# Designing a minibinder against LppU

The target is lipoprotein LppU from Mycobacteroides chelonae.

Target sequence: MLPRQYPDPAQKASTANTAAPVGACAQLGGTTAHSTLSVVPCDSERSNVKIIQQVRHPRECVRDADQSYYHNGPDGQWTACLDYAWQTSRCLAISPGKIINVACGDPAIPNKEKPVRVFRNVNHTHDCAQGGFAHPVRLYTICTETQP

Starting binder: MSEKKIELIKENKELLDELLDEVKKNPEMEEKFKEKLNKLNKRELIKLEEVMQVAEEAKKGTILEEVGENFLEGLIDETEEVIKMFEKFIEENQ

The two are predicted to dock like this:
Amino acid sequence: MLPRQYPDPAQKASTANTAAPVGACAQLGGTTAHSTLSVVPCDSERSNVKIIQQVRHPRECVRDADQSYYHNGPDGQWTACLDYAWQTSRCLAISPGKIINVACGDPAIPNKEKPVRVFRNVNHTHDCAQGGFAHPVRLYTICTETQP
Amino acid sequence: MSEKKIELIKENKELLDELLDEVKKNPEMEEKFKEKLNKLNKRELIKLEEVMQVAEEAKKGTILEEVGENFLEGLIDETEEVIKMFEKFIEENQ
């Protein structure tokens, strides 16, 4: 996976425990080169990722993490390892460099994926009617339906 | 040091372009490649699409001024993995 990055030295001081606590939902925004990560409630319309790990470098993230956020600031380097934050009543529009929480019916937004089922202890999407997102290391699969 | 990584990124993208062209020249091989893509889970498809798009942007020089060494190393690794996938596919389907 390609990490989202903050440019040195414009980045303000922060720590992983303050900015990216494990288990929190967040909004990952900005561009690949100039990303932002802001903790939000998991039921927020801004939530698009969940923090699953804190490591130093993006290569240390578990291999089936969906994304990473790399911070390099005055107080050191840290990386948040991220999964997509699915909500049963919402969609994620996912494309290169973008993860957007959207209404599933929004006709202006392409590439919308609606979560429809979760399988545990499964490393494949064979039982997903329209495919989905398999996590072969952590053994869970999200089945999704692509929305018009 | 970044100049060497940038050169490698551009060379790898040129190789990717050549490999993709080789697949597209053969309609039967191209159809099999599309079938292979349809079997990937969506997580893998999004990763593949991102690597191809970012490598093209890097070849053009549009993103390289804004990224650090960890990004360049990651892009090299991911692009080389995609190259290996194309090479294996072509070898198996000649």

Nothing here is measured: every structure and every effect on binding is a computed prediction.

## 1. R43L/N70D

Q: Binder Arg43 forms a salt bridge with target Asp66 and hydrogen-bonds to the backbone of Arg63 and Asp64, while binder Asn70 only grazes the target. How does R43L/N70D compare with the starting design, our first reference?

A: It is inferior by the score and is dropped. Asp70 gains hydrogen bonds to target His57 and Tyr70, but Leu43 merely rests against Asp66. Leucine may suit this acidic patch poorly, though either edit could be responsible.

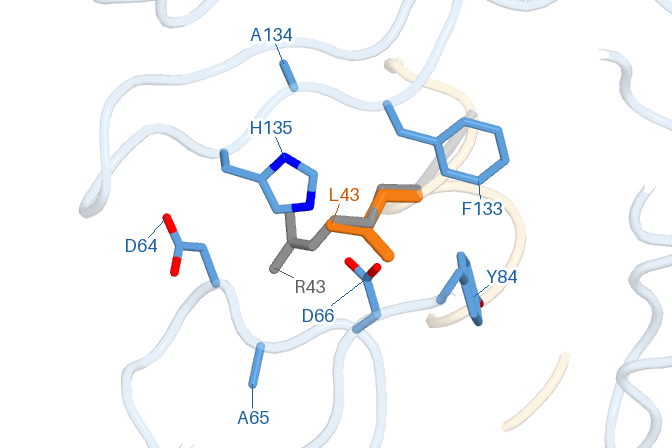
R43L near target Asp64, Asp66 and Phe133, with the old side chain gray, the new one orange and target residues blue. Dashes in these pictures mark polar contacts in a single prediction; only those that persist from model to model count as bonds in the text.

## 2. L40E/E50Q/Q53E

Q: Binder Leu40 has no stable contact, Glu50 lies against target Leu2 and Pro96, and Gln53 also meets Pro96. What does L40E/E50Q/Q53E do?

A: The calculation favors it, and it becomes the reference. The binder shifts: Gln50 hydrogen-bonds to target Gln67, Glu53 to Thr32, and the backbone at 39 and 40 to Thr125. These added bonds probably help, but no single edit can take the credit.

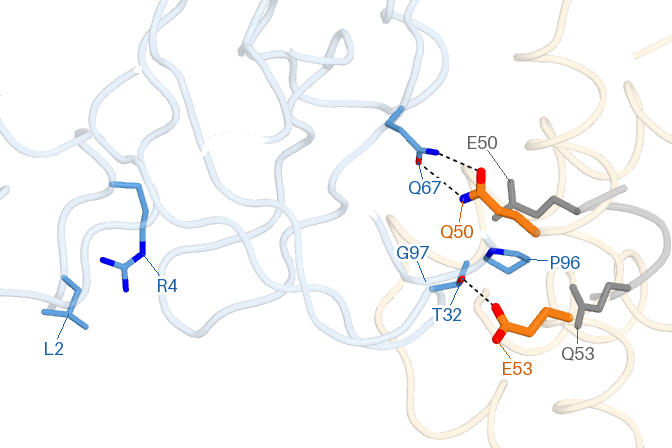
E50Q and Q53E near target Thr32, Gln67 and Pro96.

## 3. E53D/N70K/E81D

Q: Binder Glu53 bonds to target Thr32, Glu81 pairs with Arg63, and Asn70 now hydrogen-bonds to Arg56, Asn72, Trp78 and Thr79. How does E53D/N70K/E81D fare?

A: It is far less likely to bind, by the model, so the reference stays. The shorter aspartates lose the Thr32 bond and the salt bridge. Lys70 touches target His57 and Tyr70 without hydrogen bonding, and a long, charged side chain may fit badly there.

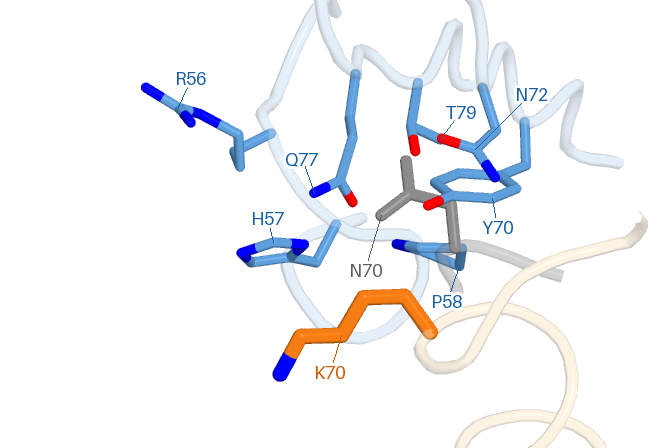
N70K near target His57, Tyr70, Asn72 and Thr79.

## 4. R43L/E69S

Q: Binder Arg43 pairs with target Asp66 and bonds to the Ala134 backbone, while Glu69 brushes Asn72 and Gln77. What follows from R43L/E69S?

A: The pair is predicted to be deleterious and is discarded. Leu43 only touches Asp66, Ser69 has no lasting contact, and binder Lys42 loses some hydrogen bonds. A second setback with Leu43 casts suspicion on leucine, although it is never tested alone.

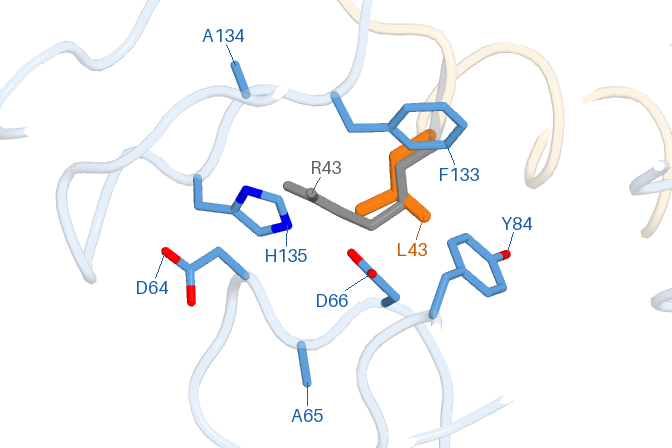
R43L near target Asp66, Phe133 and Ala134.

## 5. N38R/E81F

Q: Binder Asn38 skims target Gly131 and Gly132, and Glu81 forms a salt bridge with Arg63. Where does N38R/E81F stand?

A: It is superior by the score and becomes the reference. Arg38 still only skims the glycines, and Phe81 has no stable partner. Binder Val67 and Asn70 gain contact with target Ala33 and Tyr70, respectively, but the edited residues' own contacts do not explain the result.

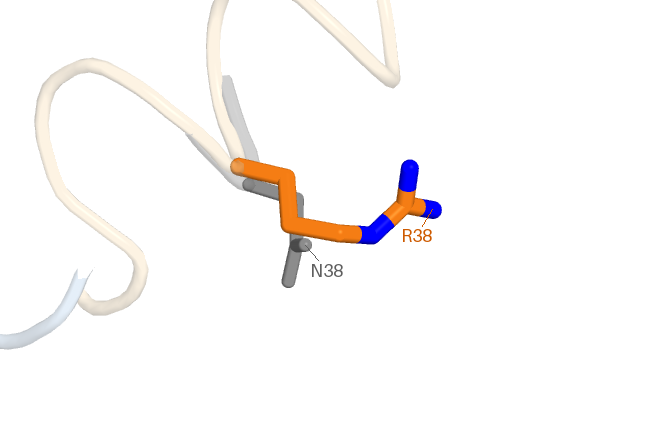
N38R, with no target residue near enough to draw.

## 6. E49Q/Q50E/V54I

Q: Binder Glu49 and Gln50 lie against target Pro96, Gln50 also bonds to Gln67, and Val54 touches Thr32. What about E49Q/Q50E/V54I?

A: The calculation disfavors it, and the reference holds. The binder shifts, Ile54 leaves Thr32, and Glu50 lacks the Gln67 bond. An amide can both donate and accept hydrogen bonds, which may make glutamine preferable at 50.

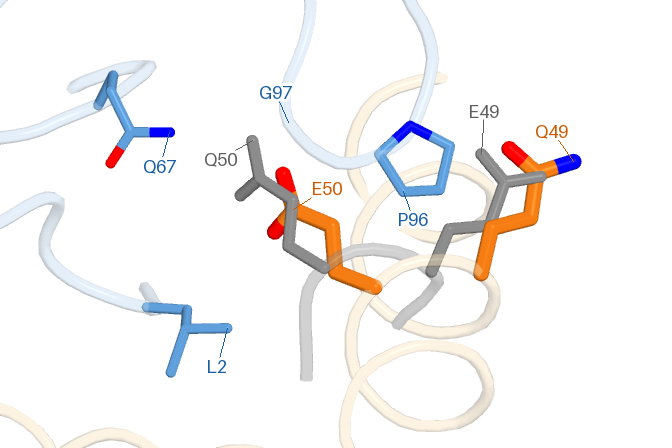
Q50E and E49Q near target Gln67 and Pro96.

## 7. N12A/E80K

Q: Binder Asn12 makes no lasting target contact, and Glu80 hardly reaches target Arg59. Does N12A/E80K matter?

A: The pair is predicted to be beneficial and is carried forward as the reference. Neither new residue has a stable target contact, so the interface offers no explanation. Alanine may stabilize the binder's first helix, since it forms helices more readily than asparagine.

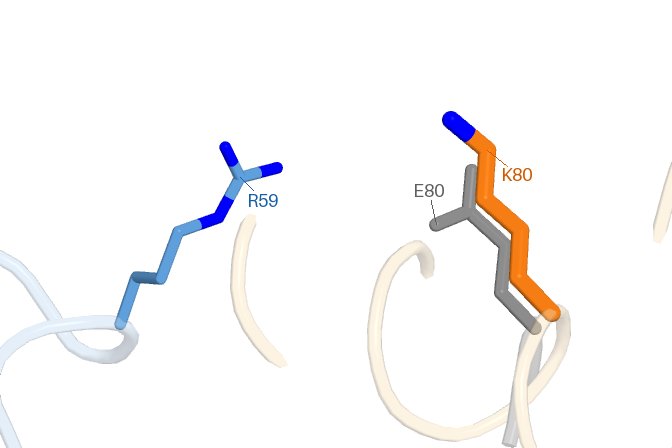
E80K near target Arg59.

## 8. N41Y/K42Y

Q: Binder Asn41 bonds to the backbone of target Ala134. Lys42 pairs with Glu113, lies along Gly131 to Phe133, and hydrogen-bonds to Gln130, Gly132, Thr144 and Thr146. What does N41Y/K42Y bring?

A: The candidate is far inferior by the score and is set aside. The binder docks differently, with Tyr42 against target Ser95 and Pro96 and Tyr41 unengaged. A bulky ring probably cannot replace lysine's slender chain and charged tip.

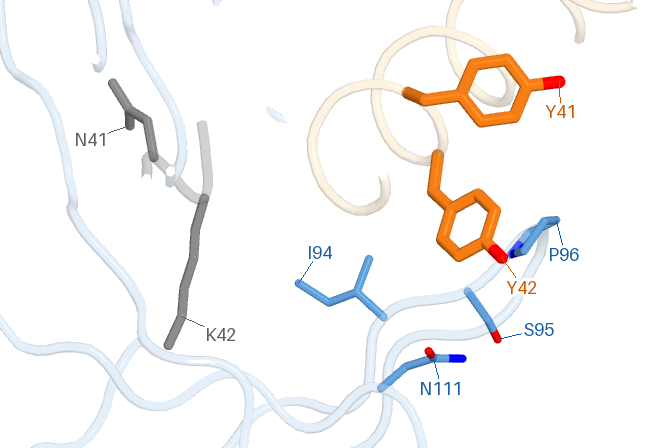
K42Y and N41Y near target Ser95 and Pro96, with the old binder laid onto the new pose.

## 9. N41D/K42Y/R43E

Q: Binder Asn41, Lys42 and Arg43 engage target Ala134, Glu113 and Asp66, respectively. How does N41D/K42Y/R43E compare?

A: The calculation strongly disfavors it, leaving the reference in place. No reliable docking emerges, so new contacts cannot be assigned. Removing two positive charges and adding two negative ones plausibly sets up repulsion with this acidic surface.

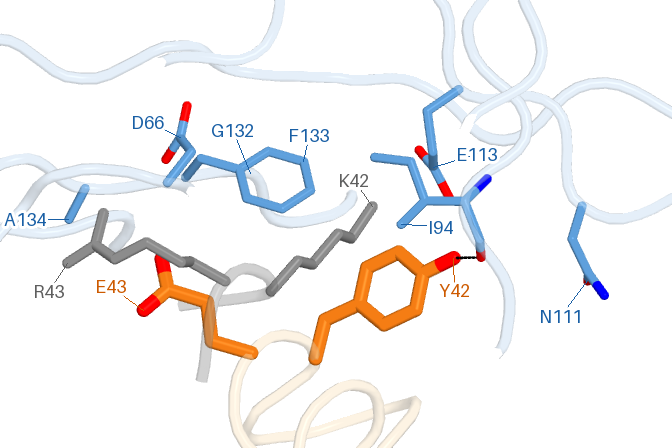
K42Y and R43E near target Asp66, Glu113 and Phe133.

## 10. R38N/K42I

Q: Binder Arg38 grazes target Gly131, while Lys42 reaches Glu113, Thr144 and Thr146. What happens with R38N/K42I?

A: By the model, binding becomes much less likely, and the candidate is dropped. Again the binder's position is uncertain. Earlier designs dock with Asn38, so the likelier cause is Ile42, which is branched and has no polar tip.

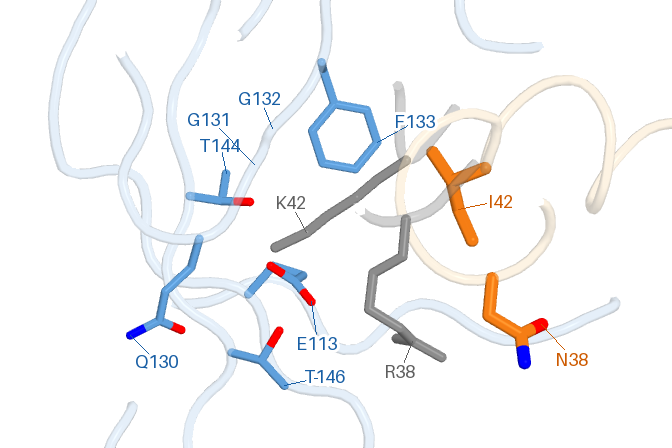
K42I and R38N near target Glu113, Gly132 and Thr144, with the variant laid onto the earlier design's pose.

## 11. R43W/E73Q

Q: Binder Arg43 engages target Asp64, Asp66, Phe133 and Ala134, while Glu73 bonds to His57 and touches Pro58. What is the verdict on R43W/E73Q?

A: It is predicted to be strongly deleterious, and the reference stays. Trp43 touches target Met1 and Asp66 and bonds to the Ala65 backbone, while Gln73 moves to Arg59. Binder Glu66 and Asn70 also lose hydrogen bonds, suggesting that the bulky ring may disturb the wider fit.

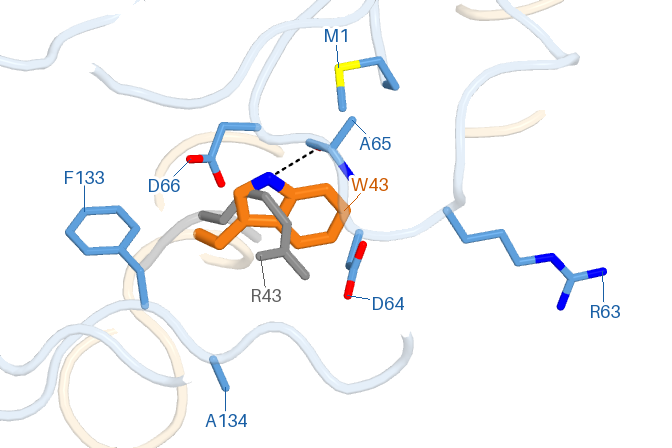
R43W near target Met1, Ala65 and Asp66.

## 12. E53M/V67S/N70W

Q: Binder Glu53 touches target Pro96, Val67 touches Ala33, and Asn70 hydrogen-bonds to His71, Gln77 and Trp78. How does E53M/V67S/N70W do?

A: It is inferior by the score and is not kept. Met53 retains Pro96, but Ser67 hardly reaches Ala33. Trp70 spreads across target Arg56 to Pro58, Tyr70 and Gln77, yet it may be too large, since neighboring binder residues 71 and 73 lose contacts.

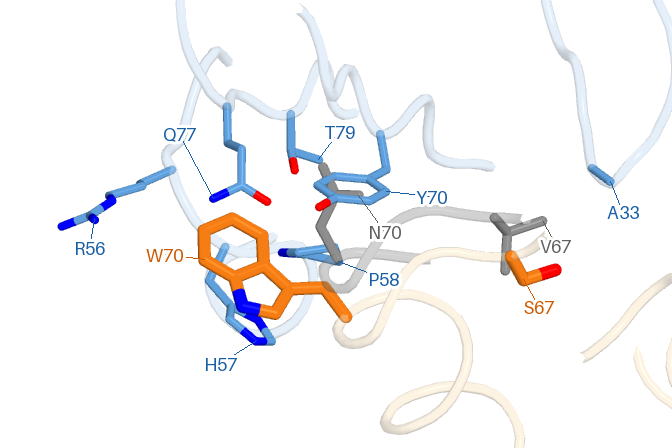
N70W and V67S near target Ala33, His57, Tyr70 and Gln77.

## 13. L20E/E35A

Q: Binder Leu20 and Glu35, in the first and second helices, have no stable target partners. What does L20E/E35A do?

A: It is predicted to be neutral, so the reference remains. Neither replacement engages the target, which probably explains the tolerance. The bond from binder Glu66 to target His34 disappears without evident cost.

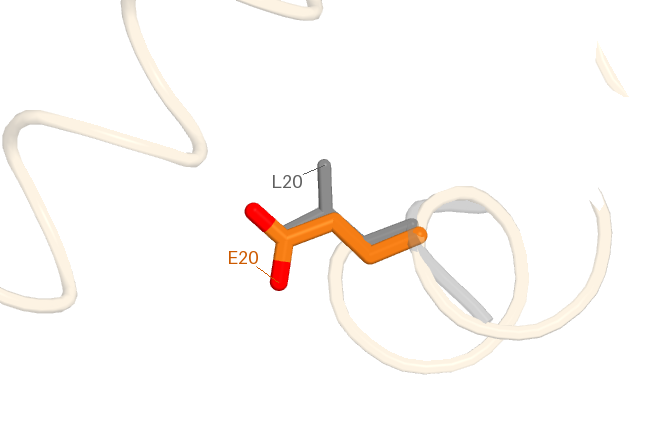
L20E, with no target residue within drawing range.

## 14. E40R/E53Y/E66K

Q: Binder Glu40 bonds through its backbone to target Thr125, Glu53 touches Pro96, and Glu66 bonds to His34. What comes of E40R/E53Y/E66K?

A: The candidate is less likely to bind, by the model, and is dropped. Arg40 keeps Thr125 and adds a backbone bond to Gly132, Tyr53 keeps Pro96, and Lys66 loses His34. The binder shifts and loses contacts at 39, 41 and 43, perhaps a response to the large change in charge.

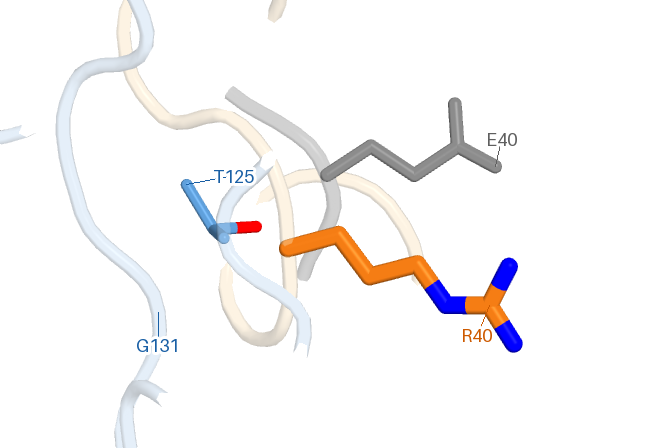
E40R near target Thr125 and Gly131.

## 15. V67W/D77V

Q: Binder Val67 rests on target Ala33, and Asp77 forms a salt bridge with Arg59. How does V67W/D77V compare?

A: The score is about level, and the reference is retained. Trp67 still meets Ala33, while Val77 touches Arg59 without pairing charges. The loop seems to have room for bulk, and this salt bridge appears dispensable.

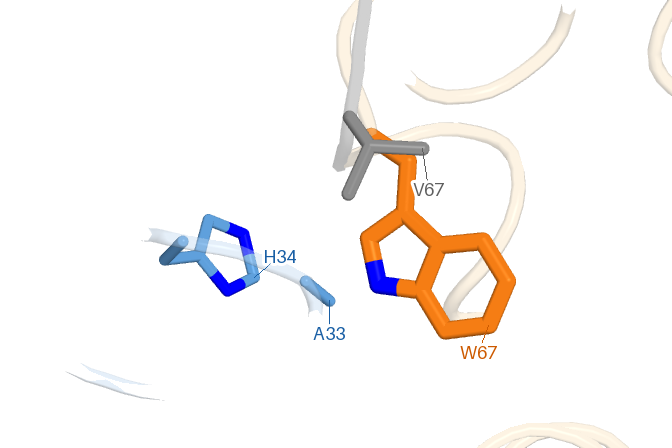
V67W near target Ala33 and His34.

## 16. V54I/N70L

Q: Binder Val54 brushes target Thr32, while Asn70 lies against Pro58 and Tyr70 and bonds to His71, Gln77 and Trp78. What about V54I/N70L?

A: The calculation has no clear preference, so the reference stands. Ile54 settles onto Thr32, and Leu70 fits against target His57, Pro58, Tyr70, Gln77 and Trp78. Leucine is near asparagine in size, and its nonpolar contacts may offset the lost hydrogen bonds.

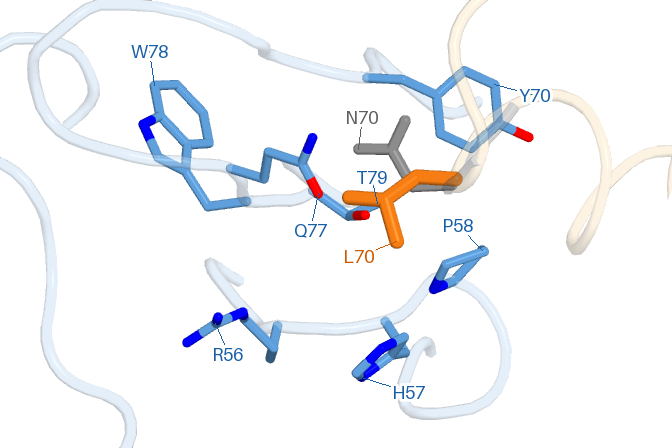
N70L near target His57, Pro58, Tyr70 and Trp78.

## 17. K42L/E53D

Q: Binder Lys42 pairs with target Glu113 amid its network of hydrogen bonds, and Glu53 touches Pro96. How does K42L/E53D fare?

A: It is disfavored by the calculation and discarded. Asp53 keeps Pro96, and Leu42 keeps the backbone bond to Gly132 and contact with Phe133. The salt bridge and the bonds to target Gln130, Thr144 and Thr146 vanish, again pointing to the value of lysine's charged tip.

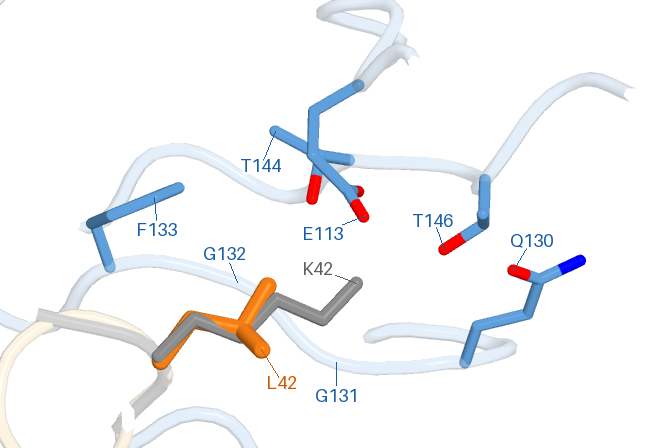
K42L near target Glu113, Gly132, Phe133 and Thr146.

## 18. R43G/E73D

Q: Binder Arg43 pairs with target Asp66 and bonds to Asp64 and Ala134, while Glu73 meets His57 and Pro58. What does R43G/E73D do?

A: The pair is predicted to be neutral, and the reference is unchanged. Gly43 only grazes target Gly132 and Phe133, Asp73 keeps Pro58, and binder Lys47 now touches Asp66. Arginine thus seems dispensable, and the earlier setbacks at 43 may reflect ill-suited replacements or accompanying edits.

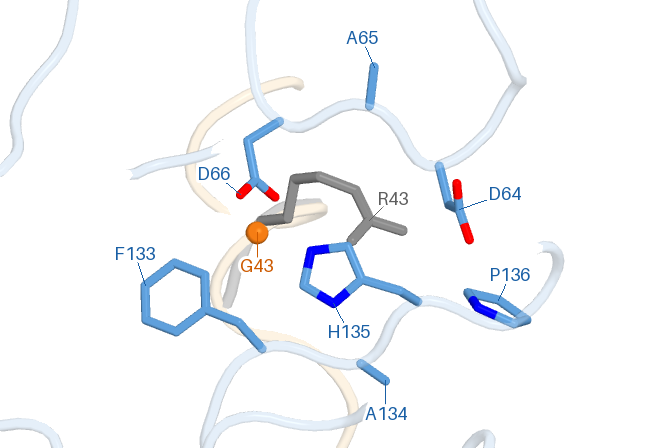
R43G near target Asp64, Asp66 and Phe133.

## What the target wants

The best design is candidate 7, which carries N12A/N38R/L40E/E50Q/Q53E/E80K/E81F. It is far superior to the start by the score, and its interface is predicted with confidence.

Final binder: MSEKKIELIKEAKELLDELLDEVKKNPEMEEKFKEKLRKENKRELIKLEQVMEVAEEAKKGTILEEVGENFLEGLIDETKFVIKMFEKFIEENQ

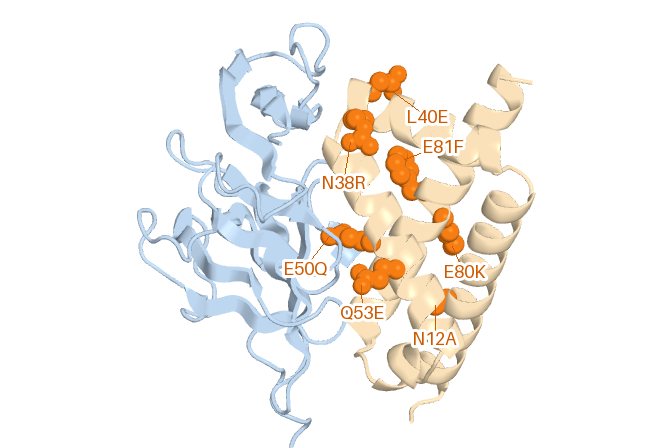
The final complex, with the target pale blue, the binder pale orange and side chains that differ from the start as orange spheres.

The predictions favor lysine at binder position 42 most consistently, with its chain along target Gly131 to Phe133 and its tip by Glu113, Thr144 and Thr146. Around it, binder residues 39 to 41 hydrogen-bond to target Thr125 and Ala134, and Ile46 supplies a nonpolar contact with Tyr84, Ile94 and Phe133. Arginine at 43 complements target Asp66, though a candidate with glycine there does about as well.

Further along, the favored designs put binder Gln50 by target Gln67, Glu49 and Glu53 against Pro96, and nonpolar residues at 63, 67 and 71 against Ala33. Position 70 appears to suit a medium-sized, uncharged side chain, either asparagine or leucine.

The calculation argues against replacing binder Lys42, against leucine, tryptophan or glutamate at 43, and against charge or great bulk at 70. Every candidate combines edits, so each of these preferences remains an inference.